# Antibody variants against the signal recognition particle 19 kDa protein

Target, the signal recognition particle 19 kDa protein of Desulfurococcales: MSRDYKGRKIVIYPQYIDSTIPRSRGRRIPRNLAVSKPKIEEIIKAANELGLNPQYEESAYPKYWWMKGRVIVDKVGSKLNTLKIIAKKIKDLRK

Starting antibody Fv (heavy chain H: and light chain L:, each numbered sequentially): VH: QVQLVQSGAEVKKPGASVKVSCKASGYTSKPYYINWMRQAPGQGLEWMGWIFLSYGDTTYADKFQGRVTFTLDTSISTAYMELSRLRSDDTAVYYCARGKYFSFNYFAYWGQGTLVTVSS VL: DVVMTQSPLSLPVTLGQPASISCRSSQSLDYASVSRFLHWYLQKPGQSPQLLIYLASKRASGVPDRFSGSGSGTDFTLKISRVEAEDVGVYYCMQSLGGLSTFGQGTKLEIK

Predicted starting complex, target first:
């Protein structure tokens, strides 16, 4: 992790923006702003089209059973705001 | 340290095809993009498209649509660019490049270039 | 396609003097007030291109602070505060909006 990494980037797990996952299981944005079963590659492509310098890391933590890895992106305003614009971009790319 | 090593120079006749390889040292099976550019002698850079190495998704510049194909062999961390129906104005140095991390927006690492000469 | 137009195409400069290169796009490179999809490269004689500036104003690793990028919308500028002999080469702007890149024609910087 570079010394500029902390505080300027966020980690995105697919469940954070997944409309099929309840908040108790890790969703971090309102369901109507989330997307169904987002894939890692969709998060990477959305981040690229937003210019957020995506980085992929595979994760196998047992307590995160619903995760298949994570994407690290540049933060835009708050962590919450960054999650919302990524989800919105994925919706647009699916059209 | 990321390095991109390309195949050697090639001489081709009009109408033939050429396949240039681009091997990433330190490659993992993680997704990232390889971009392809070319530069004719004494001329500027021209973007040809990219391939996403995890799933083989591709995008081609309109000028090359229908003549260029990007492929990959993940087992040896190698991307390929094949240009068909070659013409003399396809003579150029061909470059592969990738961004820092997983970006397709800008290219921090470039291969050394592969000269392709098309002559009768 | 997004067309990129550089000026000047040839830029003779006296050592130690400032230099400025303009890049104009046929459409805005700003996206949702988040990013500006304009990048600058230098190709020194006999070498592969190297990244100088990304996302309009961010310096790539190892690039001296005498290089700076600015601009938004359709108009972008690369500035060199004091030209050094090692700065000789061809400078390219490139846009990457929507993952579809195009280069400008290049600006040849040379010491006069």
């Amino acid at each position: 992790m570079s010394r500029d990494y902390k505080g300027r980037k966020i980690v995105i797990y697919p469940q954070y923006i997944d409309s099929t996952i309840p908040r108790s299981r890790g969703r971090r944005i309102p369901r109507n702003l989330a997307v169904s079963k987002p894939k890692i590659e969709e998060i990477i492509k959305a981040a690229n089209e937003l210019g957020l310098n995506p980085q992929y890391e595979e994760s196998a933590y047992p307590k995160y059973w619903w995760m298949k890895g994570r994407v690290i992106v540049d933060k835009v305003g708050s962590k919450l705001n960054t999650l919302k614009i990524i989800a919105k971009k994925i919706k647009d790319l699916r059209k | 340290q990321v390095q991109l090593v390309q195949s050697g120079a090639e001489v081709k006749k009009p109408g033939a095809s050429v396949k240039v390889s681009c091997k990433a040292s330190g490659y993992t099976s993680k997704p990232y993009y390889i971009n392809w550019m070319r530069q004719a002698p004494g001329q500027g850079l021209e973007w040809m498209g990219w391939i996403f190495l995890s799933y083989g998704d591709t995008t081609y510049a309109d000028k090359f649509q229908g003549r260029v194909t990007f492929t990959l062999d993940t087992s040896i961390s190698t991307a390929y660019m094949e240009l068909s129906r070659l013409r003399s104005d396809d003579t150029a140095v061909y470059y592969c490049a990738r961004g820092k991390y997983f970006s397709f927006n800008y290219f921090a690492y470039w291969g050394q270039g592969t000269l392709v000469t098309v002559s009768s | 396609d997004v067309v990129m137009t550089q000026s000047p195409l040839s830029l003779p400069v006296t050592l130690g003097q400032p230099a400025s290169i303009s890049c104009r796009s046929s459409q805005s490179l700003d996206y949702a007030s988040v990013s500006r999809f304009l990048h600058w490269y230098l190709q020194k004689p006999g070498q592969s291109p190297q990244l100088l500036i990304y996302l309009a104003s961010k310096r790539a690793s190892g690039v001296p602070d005498r290089f700076s990028g600015s601009g938004s919308g359709t108009d972008f500028t690369l500035k060199i505060s004091r030209v050094e002999a090692e700065d000789v080469g061809v400078y390219y702007c490139m846009q990457s909006l929507g993952g579809l890149s195009t280069f400008g024609q290049g600006t040849k910087l040379e010491i006069k």

All structures and outcomes here are computed predictions that no experiment has verified.

## H:Phe102Ser

Problem: In CDR-H3, H:Phe102 rests against target Pro54, Gln55 and Tyr56, while its backbone hydrogen-bonds to Asn48 and Pro54. Is it correct that a serine variant is predicted to outperform the starting template?

Solution: Correct, and it becomes the template. Serine keeps both backbone bonds and the Pro54 contact, and H:Ser54 gains a hydrogen bond to target Glu41. A small side chain probably lets the loop settle more comfortably.

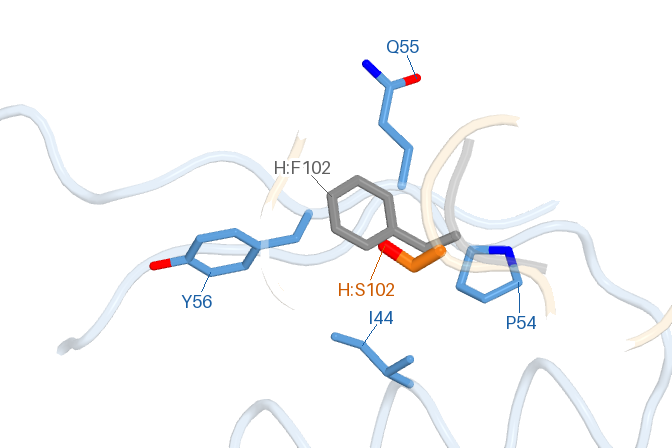
H:Phe102Ser, with the old side chain gray, the new one orange, and target Ile44, Pro54, Gln55 and Tyr56 blue. The close-ups each come from a single predicted structure, whose polar contacts are dashed; only those that persist from model to model count as bonds in the text.

## H:Phe104Arg

Problem: H:Phe104 touches target Asn48 and Glu49, its backbone bonding to Asn48. Does an arginine variant bind more tightly or more loosely?

Solution: More tightly, by prediction, and the mutation is kept. Arginine preserves the Asn48 contacts and forms a salt bridge with Glu49, which likely suits a positive neighbor better than an aromatic one.

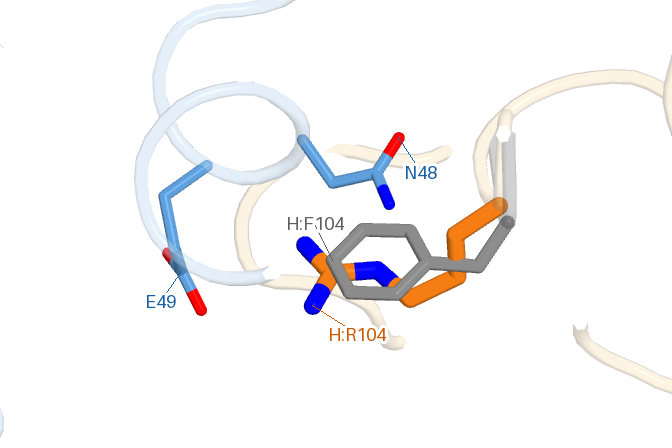
H:Phe104Arg beside target Asn48 and Glu49.

## L:Phe37Val

Problem: In CDR-L1, L:Phe37 covers target Leu50 and Gly51. Could valine give a tighter hold?

Solution: No, the predicted hold is far looser, so the template stands. Valine makes no lasting contact, apparently being too short to reach the surface the ring covers.

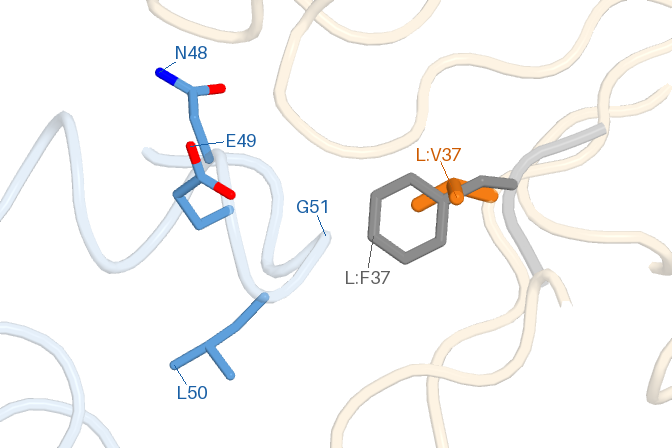
L:Phe37Val near target Glu49, Leu50 and Gly51.

## H:Asn105Thr

Problem: H:Asn105 in CDR-H3 hydrogen-bonds to the backbone of target Asn48. How would you describe threonine's predicted impact on binding?

Solution: Negligible, most likely, and asparagine stays. Threonine only grazes target Asn48 and Gly51, which suggests the lost bond contributes little.

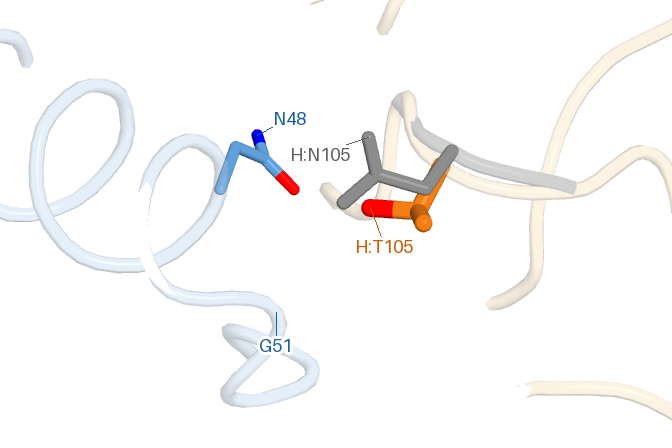
H:Asn105Thr beside target Asn48 and Gly51.

## H:Tyr55Asp

Problem: In CDR-H2, H:Tyr55 lies against target Glu41 and hydrogen-bonds to it. Is it correct that an aspartate variant outperforms the template?

Solution: Correct; predicted binding improves, and this becomes the template. Aspartate forms a salt bridge with target Lys45, a charge pairing that seems worth more than the tyrosine's contacts.

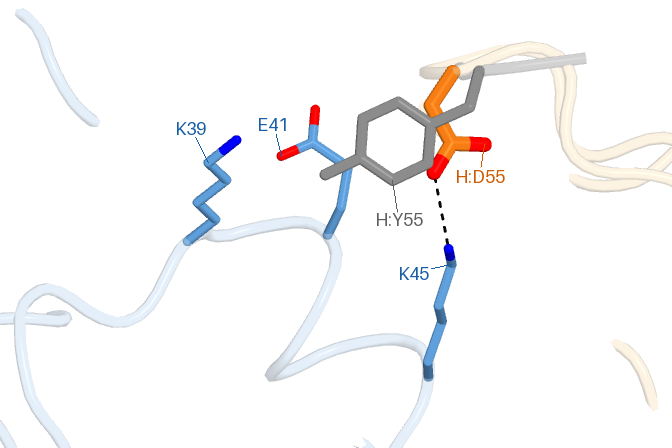
H:Tyr55Asp with target Lys39, Glu41 and Lys45.

## H:Asn105Arg

Problem: Arginine now replaces H:Asn105, which bonds to the backbone of target Asn48. Is binding tighter or looser?

Solution: Far looser in the model, so asparagine remains. Arginine keeps that bond, but the binder shifts. Despite new contacts elsewhere, H:Ser54 loses its bond to target Glu41, and H:Tyr106 parts from target Asn53. Since threonine is tolerated, arginine's bulk or charge is the likely cause.

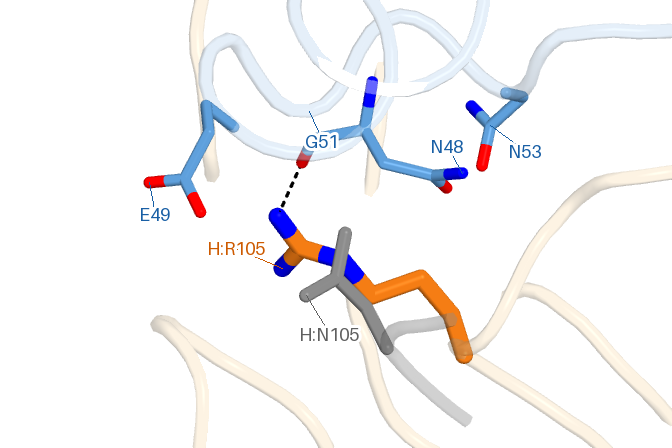
H:Asn105Arg among target Asn48, Glu49, Gly51 and Asn53.

## H:Ser103Pro

Problem: H:Ser103 in CDR-H3 only brushes target Asn48, Asn53 and Pro54. Could proline tighten the hold?

Solution: No, the modelled hold loosens, and serine stays. Proline meets target Ile44, but the binder moves, separating H:Phe52 from that residue and bringing H:Asp57 near the like charge of target Glu49. Proline's rigid backbone may distort the loop.

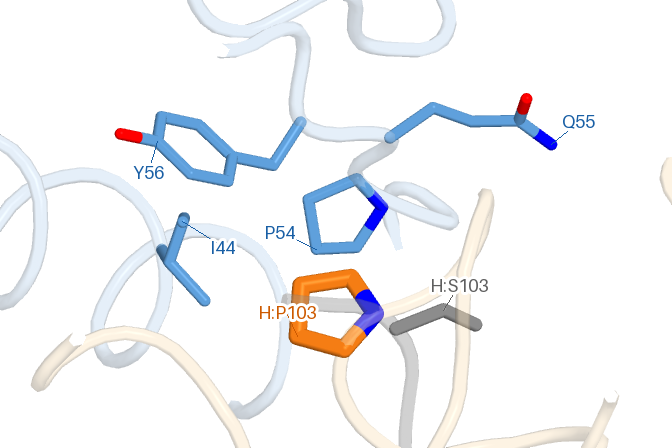
H:Ser103Pro near target Ile44, Pro54, Gln55 and Tyr56, with the old binder laid onto the new pose.

## L:Ser35Asp

Problem: L:Ser35 in CDR-L1 hydrogen-bonds to the backbone of target Leu50 and Gly51. What impact on binding is expected from aspartate?

Solution: Negative, most likely, so the mutation is dropped. Aspartate finds no stable contact, plausibly because its carboxylate cannot donate hydrogen bonds to backbone carbonyls as a hydroxyl can.

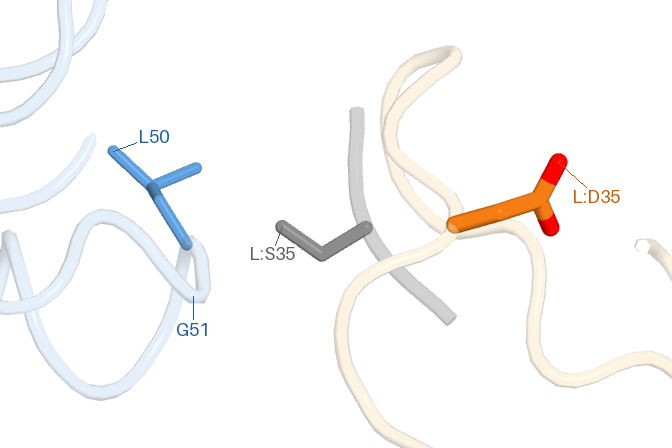
L:Ser35Asp beside target Leu50 and Gly51.

## H:Arg104Lys

Problem: H:Arg104 contacts target Asn48 and pairs with Glu49. Is it correct that a lysine variant outperforms the template?

Solution: Incorrect; it is predicted to underperform, and arginine stays. Lysine makes the same contacts, salt bridge included, so these do not explain the difference.

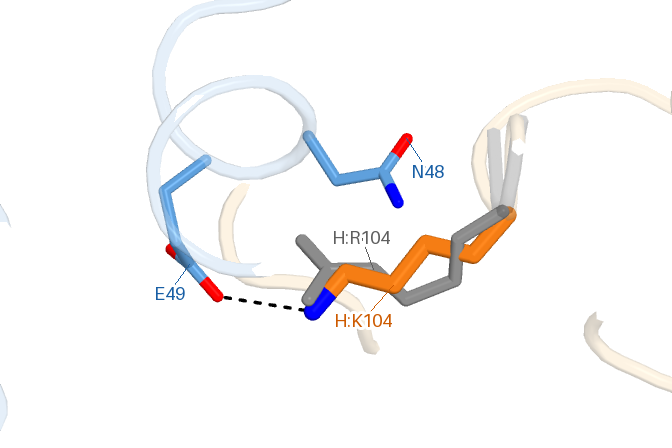
H:Arg104Lys with target Asn48 and Glu49.

## H:Tyr33Ser

Problem: H:Tyr33 in CDR-H1 only skims target Ile44, Lys45 and Asn48. Does a serine variant bind more tightly or more loosely?

Solution: Far more loosely, by prediction, and the template is unchanged. The model cannot place this variant reliably on the target. The tyrosine's light contacts do not explain so large a loss; its ring may brace neighboring loops.

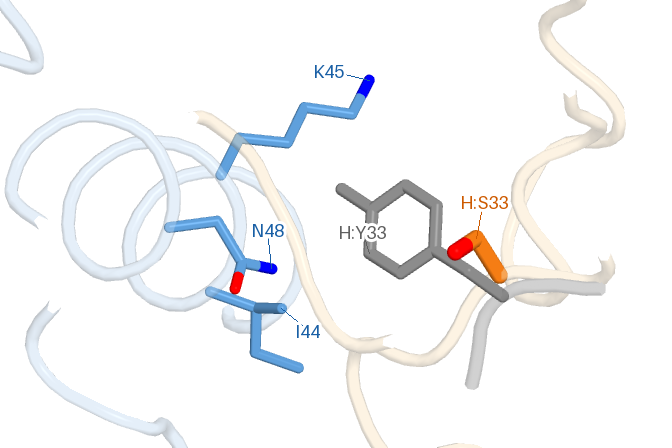
H:Tyr33Ser laid onto the earlier design's pose, near target Ile44, Lys45 and Asn48.

## H:Ser102Thr

Problem: H:Ser102 sits against target Ile44 and Pro54, its backbone bonding to Asn48 and Pro54. Could threonine give a tighter hold?

Solution: No, a looser hold is predicted, and serine is retained. Threonine keeps the backbone bonds and adds a hydrogen bond to Pro54, but loses the close packing. As with phenylalanine, extra bulk seems unwelcome here.

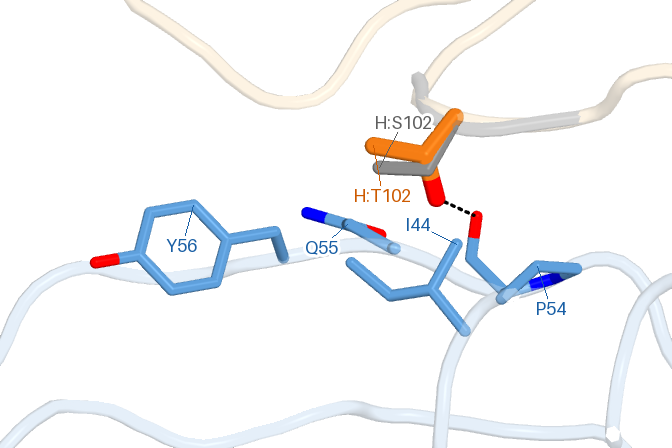
H:Ser102Thr among target Ile44, Pro54, Gln55 and Tyr56.

## H:Pro31Tyr

Problem: H:Pro31 in CDR-H1 touches target Ile44 and Tyr56. How would you describe tyrosine's predicted impact on binding?

Solution: Positive, most likely, and the variant becomes the template. Tyrosine keeps both contacts and also reaches target Ile40 and Glu41. Covering more of this largely hydrophobic patch probably outweighs the packing that H:Tyr106 loses against target Asn53.

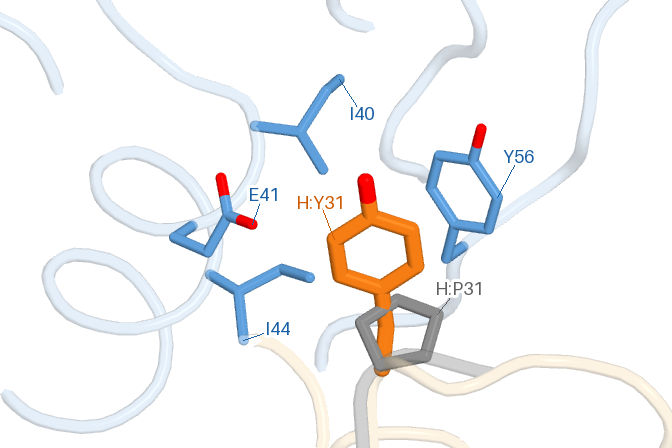
H:Pro31Tyr with target Ile40, Glu41, Ile44 and Tyr56.

## H:Tyr106Gln

Problem: H:Tyr106 in CDR-H3 hydrogen-bonds to target Asn53. Is it correct that a glutamine variant outperforms the template?

Solution: Incorrect; predicted performance is on par, and tyrosine stays. Glutamine also bonds to Asn53, so the ring appears dispensable.

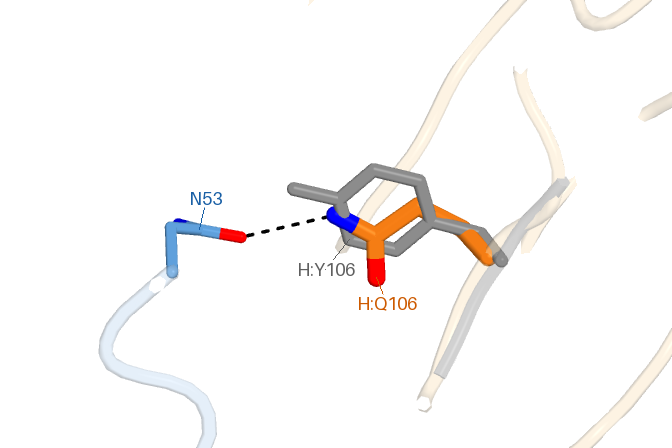
H:Tyr106Gln beside target Asn53.

## H:Tyr27Val

Problem: H:Tyr27 in CDR-H1 makes only glancing contact with target Tyr56. Does a valine variant bind more tightly or more loosely?

Solution: Neither; it is expected to bind about as well and is not adopted. Valine has no persistent contact, while H:Ser29 settles against target Tyr56. This position seems peripheral.

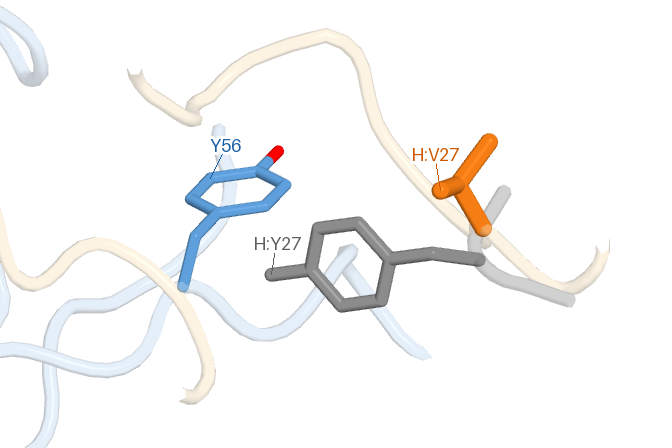
H:Tyr27Val near target Tyr56.

## L:Val34Trp

Problem: L:Val34 in CDR-L1 leans on target Val76. Could tryptophan tighten the hold?

Solution: No, the computed hold stays similar, and valine remains. Tryptophan touches target Val76 and Ile85 and hydrogen-bonds to the Leu50 backbone. The cost of accommodating the large ring may cancel these gains.

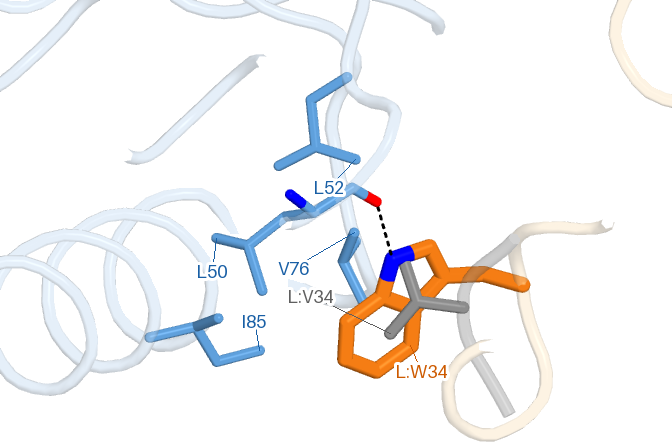
L:Val34Trp among target Leu50, Leu52, Val76 and Ile85.

## H:Phe52Asn

Problem: H:Phe52 in CDR-H2 lies along the target helix at Glu41, Ile44 and Lys45. What impact on binding is expected from asparagine?

Solution: Negative, most likely, so phenylalanine stays. Asparagine scarcely reaches Lys45, while H:Ser54 loses its contacts with target Glu41 and H:Asp57 its salt bridge with target Lys45. The ring probably both covers the helix and positions its polar neighbors.

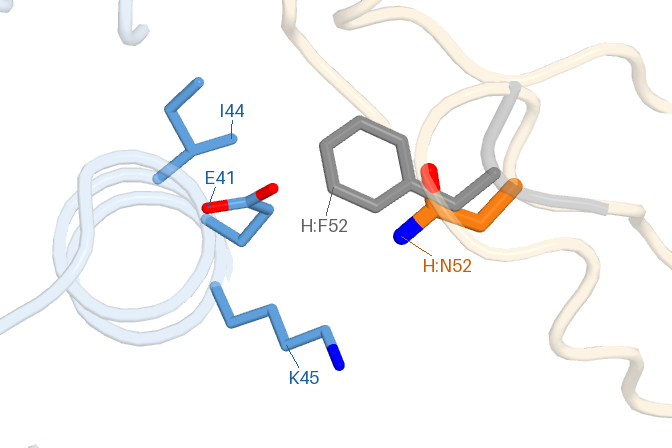
H:Phe52Asn beside target Glu41, Ile44 and Lys45.

## H:Tyr33His

Problem: Histidine now replaces H:Tyr33, which lightly touches target Ile44, Lys45 and Asn48. Is it correct that this variant outperforms the template?

Solution: Incorrect; it is predicted to fall far short and is discarded. As with serine, no reliable placement emerges. A smaller, more polar ring apparently cannot supply the support tyrosine may provide.

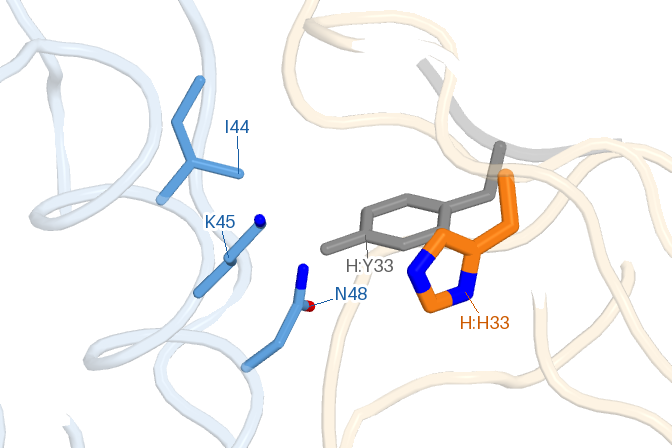
H:Tyr33His laid onto the earlier design's pose, near target Ile44, Lys45 and Asn48.

## H:Pro31Tyr, H:Tyr55Asp, H:Phe102Ser and H:Phe104Arg together

The best design carries these four mutations. Its interface is modelled with confidence, and it is predicted to bind far better than the start.

Final sequence: VH: QVQLVQSGAEVKKPGASVKVSCKASGYTSKYYYINWMRQAPGQGLEWMGWIFLSDGDTTYADKFQGRVTFTLDTSISTAYMELSRLRSDDTAVYYCARGKYSSRNYFAYWGQGTLVTVSS VL: DVVMTQSPLSLPVTLGQPASISCRSSQSLDYASVSRFLHWYLQKPGQSPQLLIYLASKRASGVPDRFSGSGSGTDFTLKISRVEAEDVGVYYCMQSLGGLSTFGQGTKLEIK

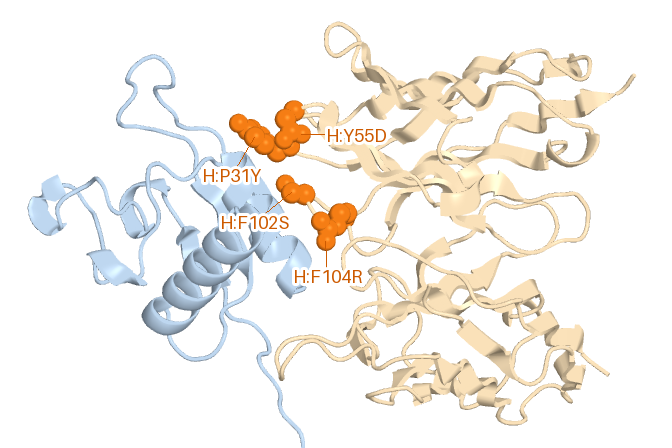
The final complex, with the target pale blue, the binder pale orange, and side chains that differ from the start as orange spheres.

## What this target wants from a binder

Along the target helix from Ile40 to Glu49, the predictions favor aromatic cover flanked by complementary charges. H:Tyr31 and H:Phe52 cover target Ile44, H:Asp55 and H:Asp57 pair with target Lys45, and H:Arg104, preferred over lysine, pairs with target Glu49. H:Tyr33 is worth preserving despite its sparse contacts.

Beside the helix, they favor a small residue, H:Ser102, whose backbone bonds to target Asn48 and Pro54. The target loop at Leu50 and Gly51 suits the ring of L:Phe37 and the hydroxyl of L:Ser35. H:Tyr27, H:Tyr106 and L:Val34 each tolerate the one replacement tried.

The predictions argue against enlarging H:Ser102, replacing H:Ser103 with proline or H:Asn105 with arginine, making L:Ser35 acidic, and shrinking H:Tyr33, H:Phe52 or L:Phe37.